The target was a Brix domain-containing protein from a Candidatus Hydrothermarchaeota archaeon.

Target sequence: MIVTTSRKPSQRTRSFCKRFARYIGAEYITRGKLSMKEILDMNSRIIYVTEFKGNPGRITIFDKGKEVLKINIKGVSLEYDKRKGYNRNRR

Starting minibinder: MSIKEEFIKKPRDVKDAIKDIINFFSELFKDIKDEKEDEKILDFEFIFKDGSTAYIDGYAKDGKLKLNFEIEKVSPEIAEELKELAQ

In silico complex, binder last:
Amino acid sequence: MIVTTSRKPSQRTRSFCKRFARYIGAEYITRGKLSMKEILDMNSRIIYVTEFKGNPGRITIFDKGKEVLKINIKGVSLEYDKRKGYNRNRR
Amino acid sequence: MSIKEEFIKKPRDVKDAIKDIINFFSELFKDIKDEKEDEKILDFEFIFKDGSTAYIDGYAKDGKLKLNFEIEKVSPEIAEELKELAQ
Repeated sequence: MIVTTSRKPSQRTRSFCKRFARYIGAEYITRGKLSMKEILDMNSRIIYVTEFKGNPGRITIFDKGKEVLKINIKGVSLEYDKRKGYNRNRR
Repeated sequence: MSIKEEFIKKPRDVKDAIKDIINFFSELFKDIKDEKEDEKILDFEFIFKDGSTAYIDGYAKDGKLKLNFEIEKVSPEIAEELKELAQ
């Protein structure tokens, strides 16, 4: 099982993905120039994180090349969210 | 990595993936202080392959993360899986 990101991820997104990968015992893979086809061929389970305004905004789970779950992060009171802004909740 | 690989690389289905995500966020908030009592700290929208949607809200209560699931818009099969996680 691997965890990866959209291209050119923010530091917040990279930190989130590395922590999540470590927690679940998955491998974090730097996105770099890999295509989605290459990523989906790397493992039977892919956890793909995309951004919203420089933060992790969506987690998409692929199983055997097929999307099985999409998770929209609408609001999280994490350490960095608490410091960044009380207005993040508007979305 | 070898023995762990056999046990943790085998999530069988979407339920296991949801469990991993919920457990990860629960671990992030396990040190919630009592002063955050009843504060909403998570707000997630889960969209399943069949287009059904579940909402998961997390609240601090009694020094723990309590989850509230809105599952009225999901299939019966998914609803049963989510009920197991809510316990």

All structures and effects on binding described here were computed rather than measured, and are best read as plausible guesses.

The first variant changed the binder from K to R at position 36. The modelled interface improved, and this design became the reference, the best so far and the basis for further mutations. Lysine in this loop had made no lasting contact, whereas arginine hydrogen-bonded to the backbone and side chain of target S77. Its broad guanidinium group was probably better able to bridge them.

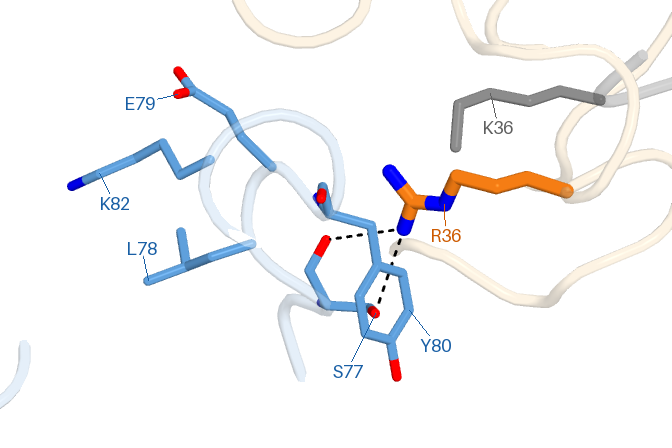
K to R at position 36, with the old side chain gray, the new one orange, and target S77, L78, E79, Y80 and K82 blue. Each close-up shows one of several predicted models, with close polar atoms joined by dashes; the description keeps to bonds found in a majority of the models.

F to W at both positions 44 and 48, in the binder's first strand, was predicted to be tolerated without benefit and was not kept. Binder W48 lay against target L69 as before, while W44 retained target I71 and I73 but lost V76. The larger rings found no additional partners.

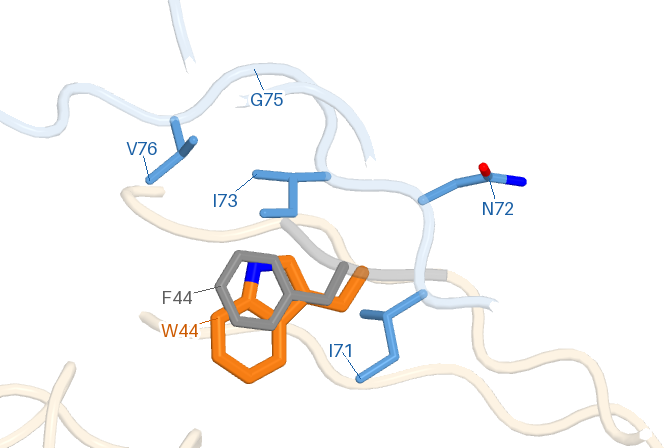
F to W at position 44, beside target I71, N72, I73, G75 and V76.

Changing F to R at position 29, in the second helix, was computed to be unfavorable. The phenyl ring had rested on target V76, S77 and L78; arginine offered only a hydrogen bond to the S77 backbone. Binder R36 and E39 also lost hydrogen bonds to that serine. The new polar contact apparently could not repay these losses.

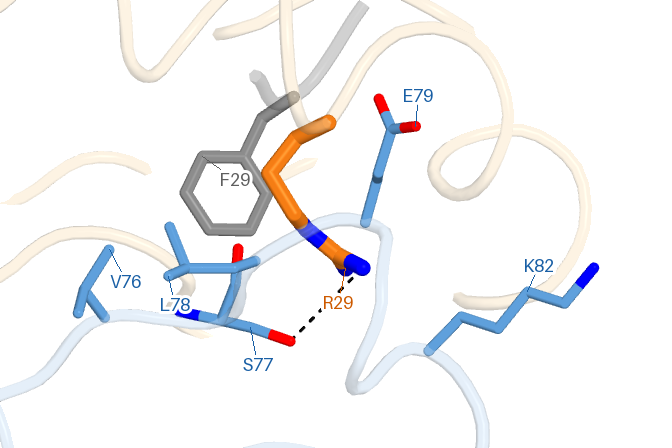
F to R at position 29, with target V76, S77, L78, E79 and K82.

The next variant paired R to A at position 36 with Y to F at position 55, and the modelled interface deteriorated. Alanine could not keep the arginine's hydrogen bonds to target S77, binder E39 let go of the same residue, and the binder shifted. Position 55, in the second strand, had no steady contact either way, making position 36 the likelier, though unproven, cause.

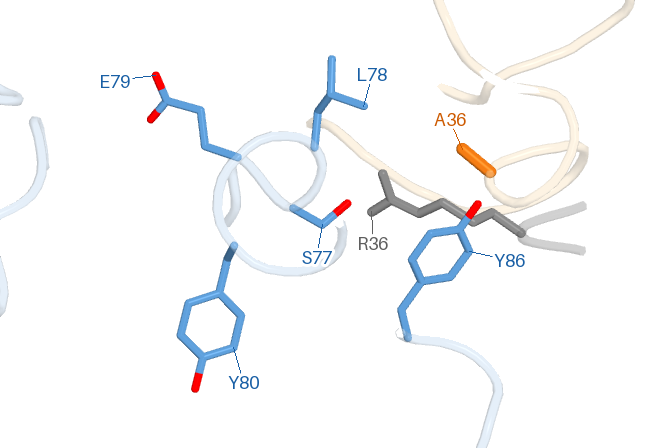
R to A at position 36, with target S77, L78, E79, Y80 and Y86.

On its own, R to T at position 36 was expected to reduce affinity, so arginine stayed. Binder positions 36 and 39 again lost their hydrogen bonds to target S77. Threonine has a hydroxyl but was presumably too short to use it here. Taken with lysine and alanine, this suggested that both reach and the guanidinium group mattered.

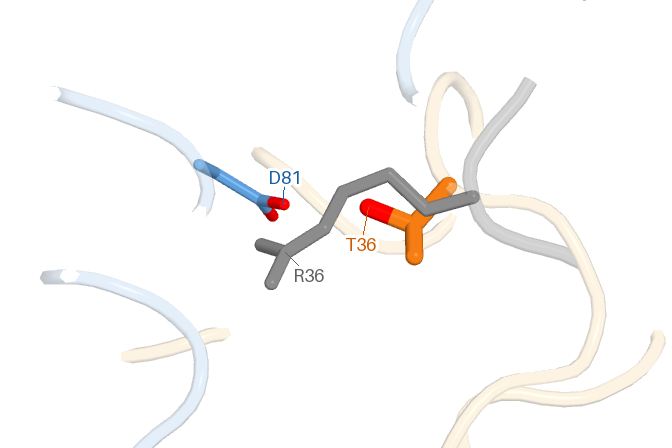
R to T at position 36 near target D81, with the old binder laid onto the new pose.

A to D at position 17, L to E at position 28 and I to L at position 47 were together predicted to be advantageous, giving a new reference. In the second helix, binder A17 had only grazed target R45 and I61, and binder L28 had brushed target R19. Now the aspartate formed a salt bridge with target R45 and leaned on I61, while the glutamate paired with target R19 and contacted K82. Binder L47 preserved the backbone hydrogen bond and packing at target K70.

The pose shifted, bringing binder R12 against target M1 and R45 and separating binder F29 from target V76, among other changes. Matching acids to the target's arginines was a plausible source of the gain, but no mutation was tested alone.

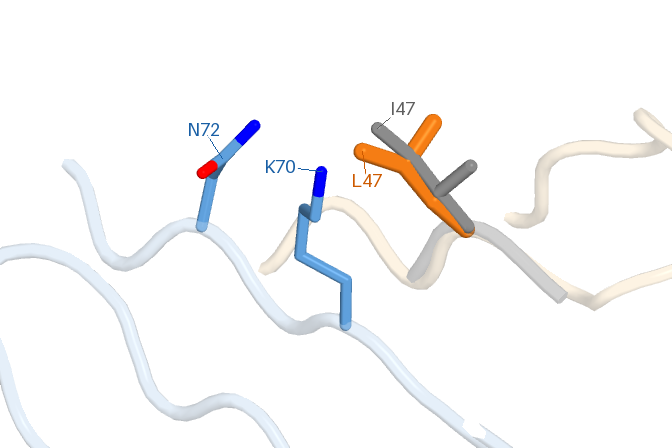
I to L at position 47, beside target K70 and N72.

With E to T at position 35, the modelled interface was about as good as before, and the reference stood. Neither loop residue engaged the target steadily. Backbone hydrogen bonds appeared from binder I41 and D43 to target S77 and G75, respectively, without a net benefit.

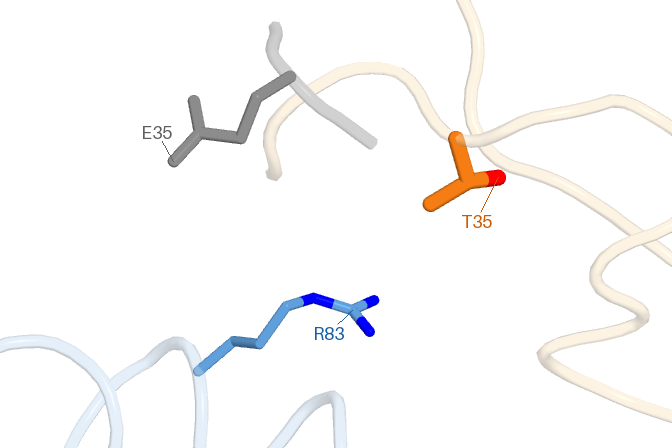
E to T at position 35 near target R83, with the old binder superimposed on the new pose.

I to V at position 41 was computed to be neutral and was not adopted. This strand residue hydrogen-bonded to target S77 through backbone atoms before and after. Valine keeps the branched, hydrophobic shape that suits a strand, which may explain why the missing carbon mattered little.

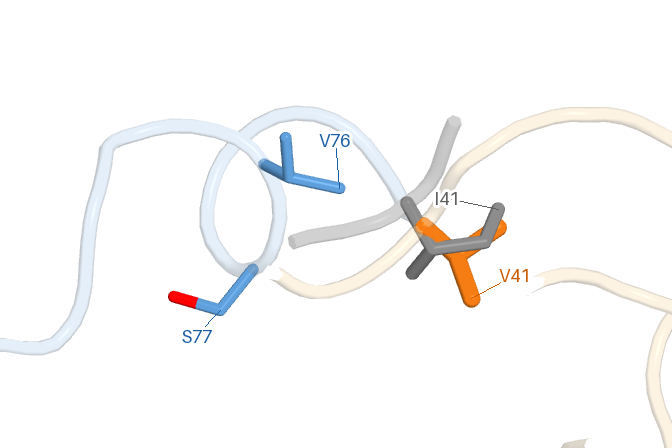
I to V at position 41, with target V76 and S77.

A variant combining F to Q at position 29, I to S at position 41 and L to D at position 47 was predicted to be damaging. In a shifted pose, binder Q29 traded packing on target K82 for a hydrogen bond to the S77 backbone, which binder S41 also bonded. Binder D47 kept its backbone bond to target K70 and added a hydrogen bond to N72, but stopped packing against the lysine. Losing hydrophobic side chains may have cost more than the polar contacts returned, though the individual effects could not be separated.

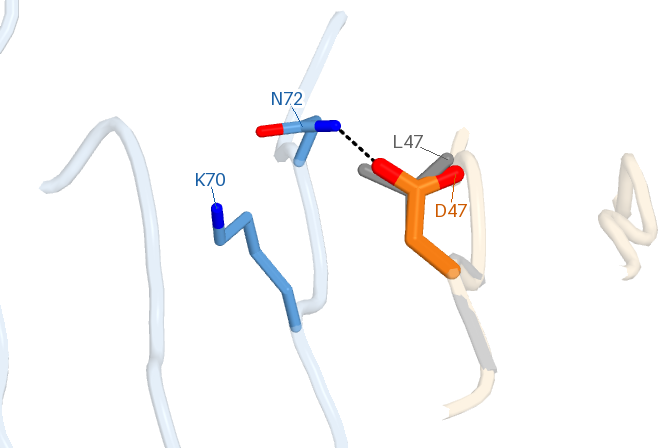
L to D at position 47, with target K70 and N72.

After I to N at position 41, the modelled interface deteriorated sharply. The binder moved, yet the asparagine still made a backbone hydrogen bond to target S77, so the contacts did not explain the size of the loss. Since valine had been tolerated, a branched hydrophobic residue may have been needed to support the binder's own strand.

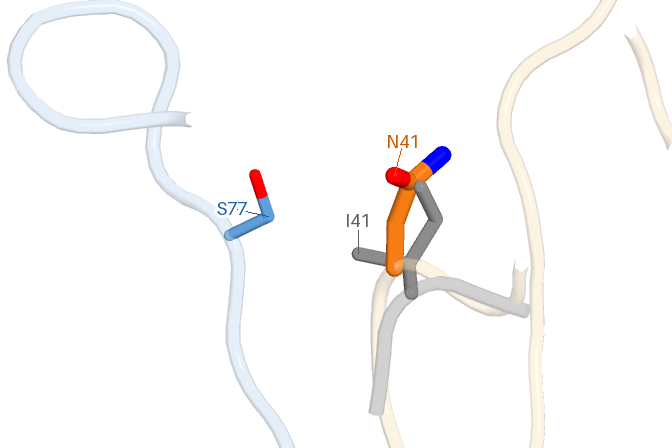
I to N at position 41, next to target S77.

V to I at position 14 together with F to E at position 24 was expected to reduce affinity greatly. Binder I14 touched target V68 and L69 as valine had. Binder F24, however, had nestled among target F16, R19, F20 and Y23; glutamate kept only F20 and Y23, and the pose changed. Placing a charge in this largely aromatic patch was the more probable culprit.

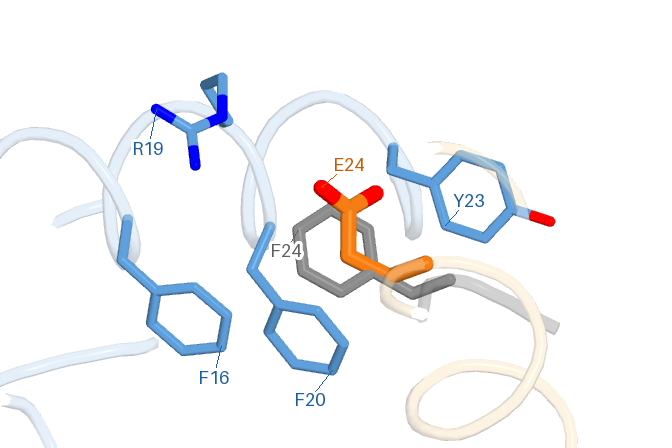
F to E at position 24, among target F16, R19, F20 and Y23.

F to L at position 44 was computed to be favorable and was carried into the reference. Leucine covered target I71 and I73, as phenylalanine had. Elsewhere, binder E28 settled against target R19, binder F29 returned to target V76, and binder R36 regained its bond to the target S77 backbone. A smaller hydrophobic residue may have let the surrounding interface seat better, consistent with tryptophan having brought no gain.

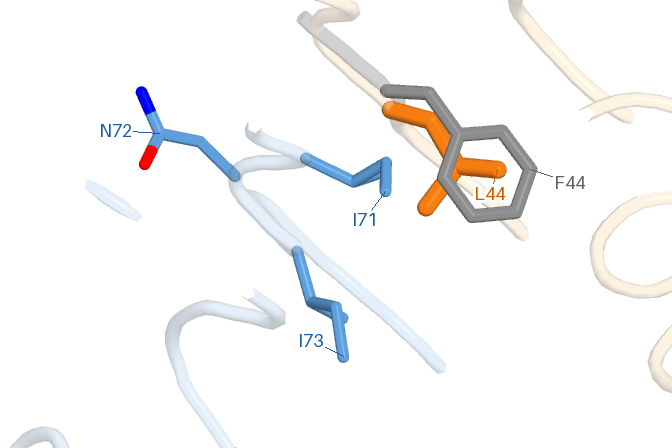
F to L at position 44, with target I71, N72 and I73.

In the first helix, F to Q at position 7 left predicted affinity essentially unchanged and was not retained. Neither side chain had a stable contact with the target, and the loss of packing between binder E28 and target R19 had no evident cost.

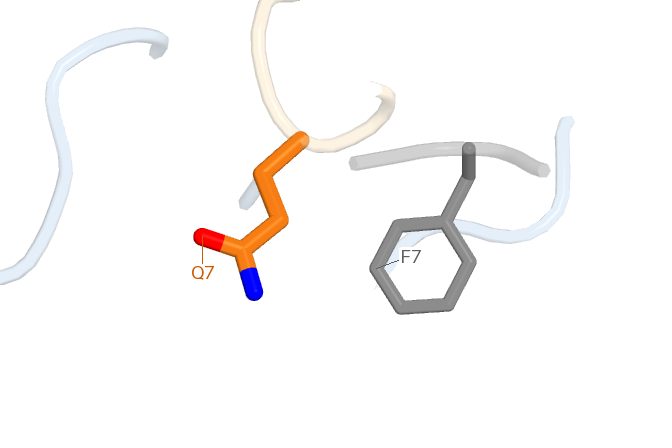
F to Q at position 7, with the old binder laid onto the new pose and no target residue near enough to draw.

K to I at position 49 was predicted to be tolerated, leaving the reference in place. The loop lysine had lain against target E67 and V68, while isoleucine touched only V68. A positive charge near that target glutamate thus seemed dispensable.

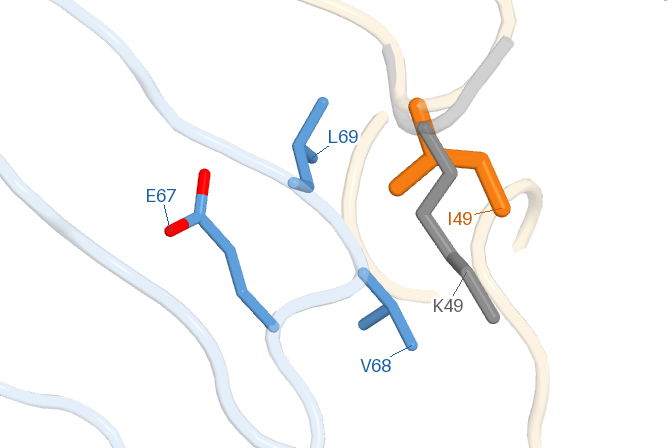
K to I at position 49, beside target E67, V68 and L69.

The mutation L to D at position 44 was computed to be highly unfavorable. The binder could no longer be placed reliably on the target, so no new contacts could be assigned. Leucine had faced target I71 and I73, where a carboxylate would presumably have had to shed water without finding a compensating charge.

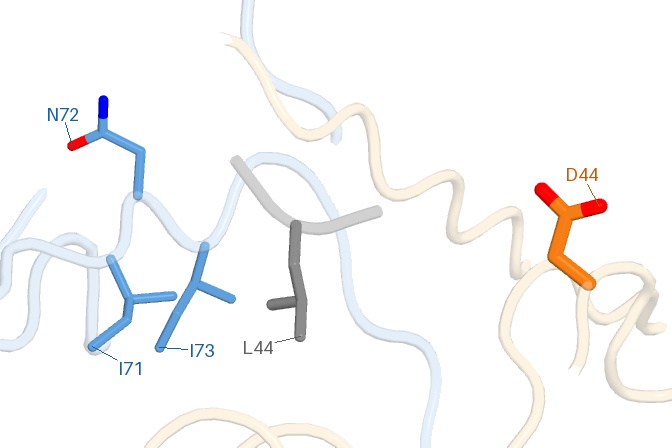
L to D at position 44, with the variant laid onto the earlier design's pose beside target I71, N72 and I73.

F to M at position 7, R to L at position 12 and I to V at position 21 jointly made little difference to predicted affinity, and none was kept. Binder position 7 stayed out of contact. Binder L12 gave up packing on target M1 and R45 but also removed a positive charge near that arginine. Binder V21 held target F20 and I71 while losing I59. These effects may have been small or may have cancelled.

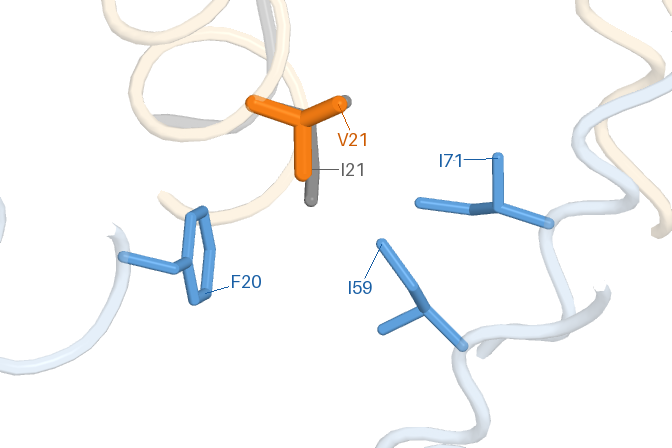
I to V at position 21, with target F20, I59 and I71.

Combining D to R at position 13 with N to F at position 23 was expected to enhance affinity, and the variant became the reference. Binder position 13, in a loop, had no steady contact before or after. Binder F23 lay against target Y23, as asparagine had, while binder I21 lost target I71. An aromatic ring may have been the better partner for the tyrosine, although a contribution from position 13 could not be excluded.

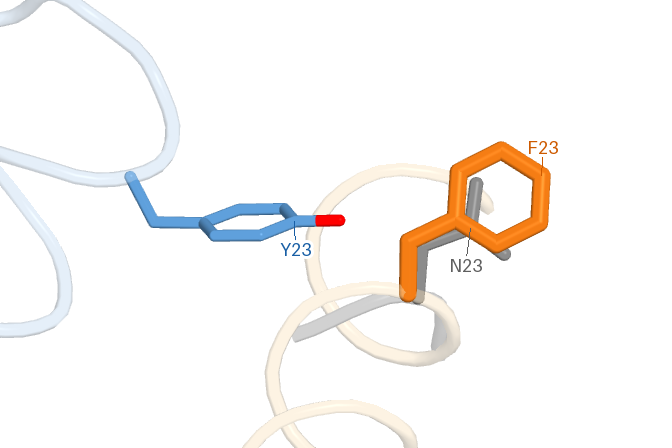
N to F at position 23, next to target Y23.

When R to D at position 12 accompanied D to S at position 20, the modelled interface deteriorated. Binder D12 formed no salt bridge with target R45; instead, binder R13 moved alongside it, so like charges remained close. Binder D20 had rested on target I24, whereas the shorter serine only skimmed F20 and I24. Binder F25 also lost target V76. Reduced packing was a possible explanation, and either mutation could have been responsible.

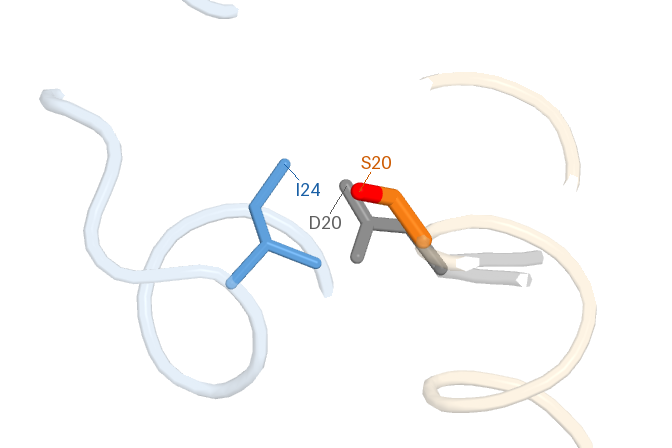
D to S at position 20, beside target I24.

The best design overall was therefore the one that introduced R13 and F23 into a binder already carrying D17, E28, R36, L44 and L47. Its interface was predicted with confidence and was computed to be far better than that of the starting design.

Final sequence: MSIKEEFIKKPRRVKDDIKDIIFFFSEEFKDIKDEREDEKILDLEFLFKDGSTAYIDGYAKDGKLKLNFEIEKVSPEIAEELKELAQ

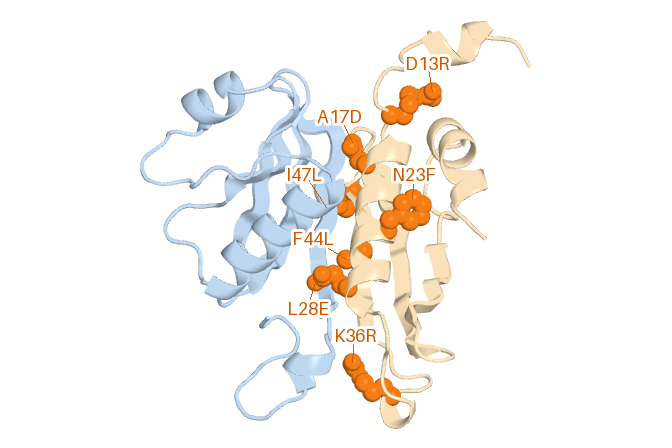
The final complex, with the target pale blue, the binder pale orange and side chains that differ from the start as orange spheres.

Overall, the predictions favored a binder whose strand at positions 41 to 47 paired through its backbone with target K70, N72, K74, G75 and S77. Hydrophobic side chains at binder positions 42, 44, 46 and 48 covered target V76, I73, I71 and L69, with leucine preferred at 44 and isoleucine or valine suiting 41. On the binder's second helix, they favored aromatic residues at 23, 24 and 29, facing target Y23, the F16 and F20 patch, and V76 to L78, respectively. Around this core, the better models placed acids at binder 17 and 28 opposite target R45 and R19, and arginine at binder 36 to hydrogen-bond with target S77. Binder positions 7, 35 and 49 accepted the changes tried. The predictions argued against aspartate at 44, asparagine at 41, arginine at 29 and short side chains at 36, and, on evidence from a combined variant only, against glutamate at 24.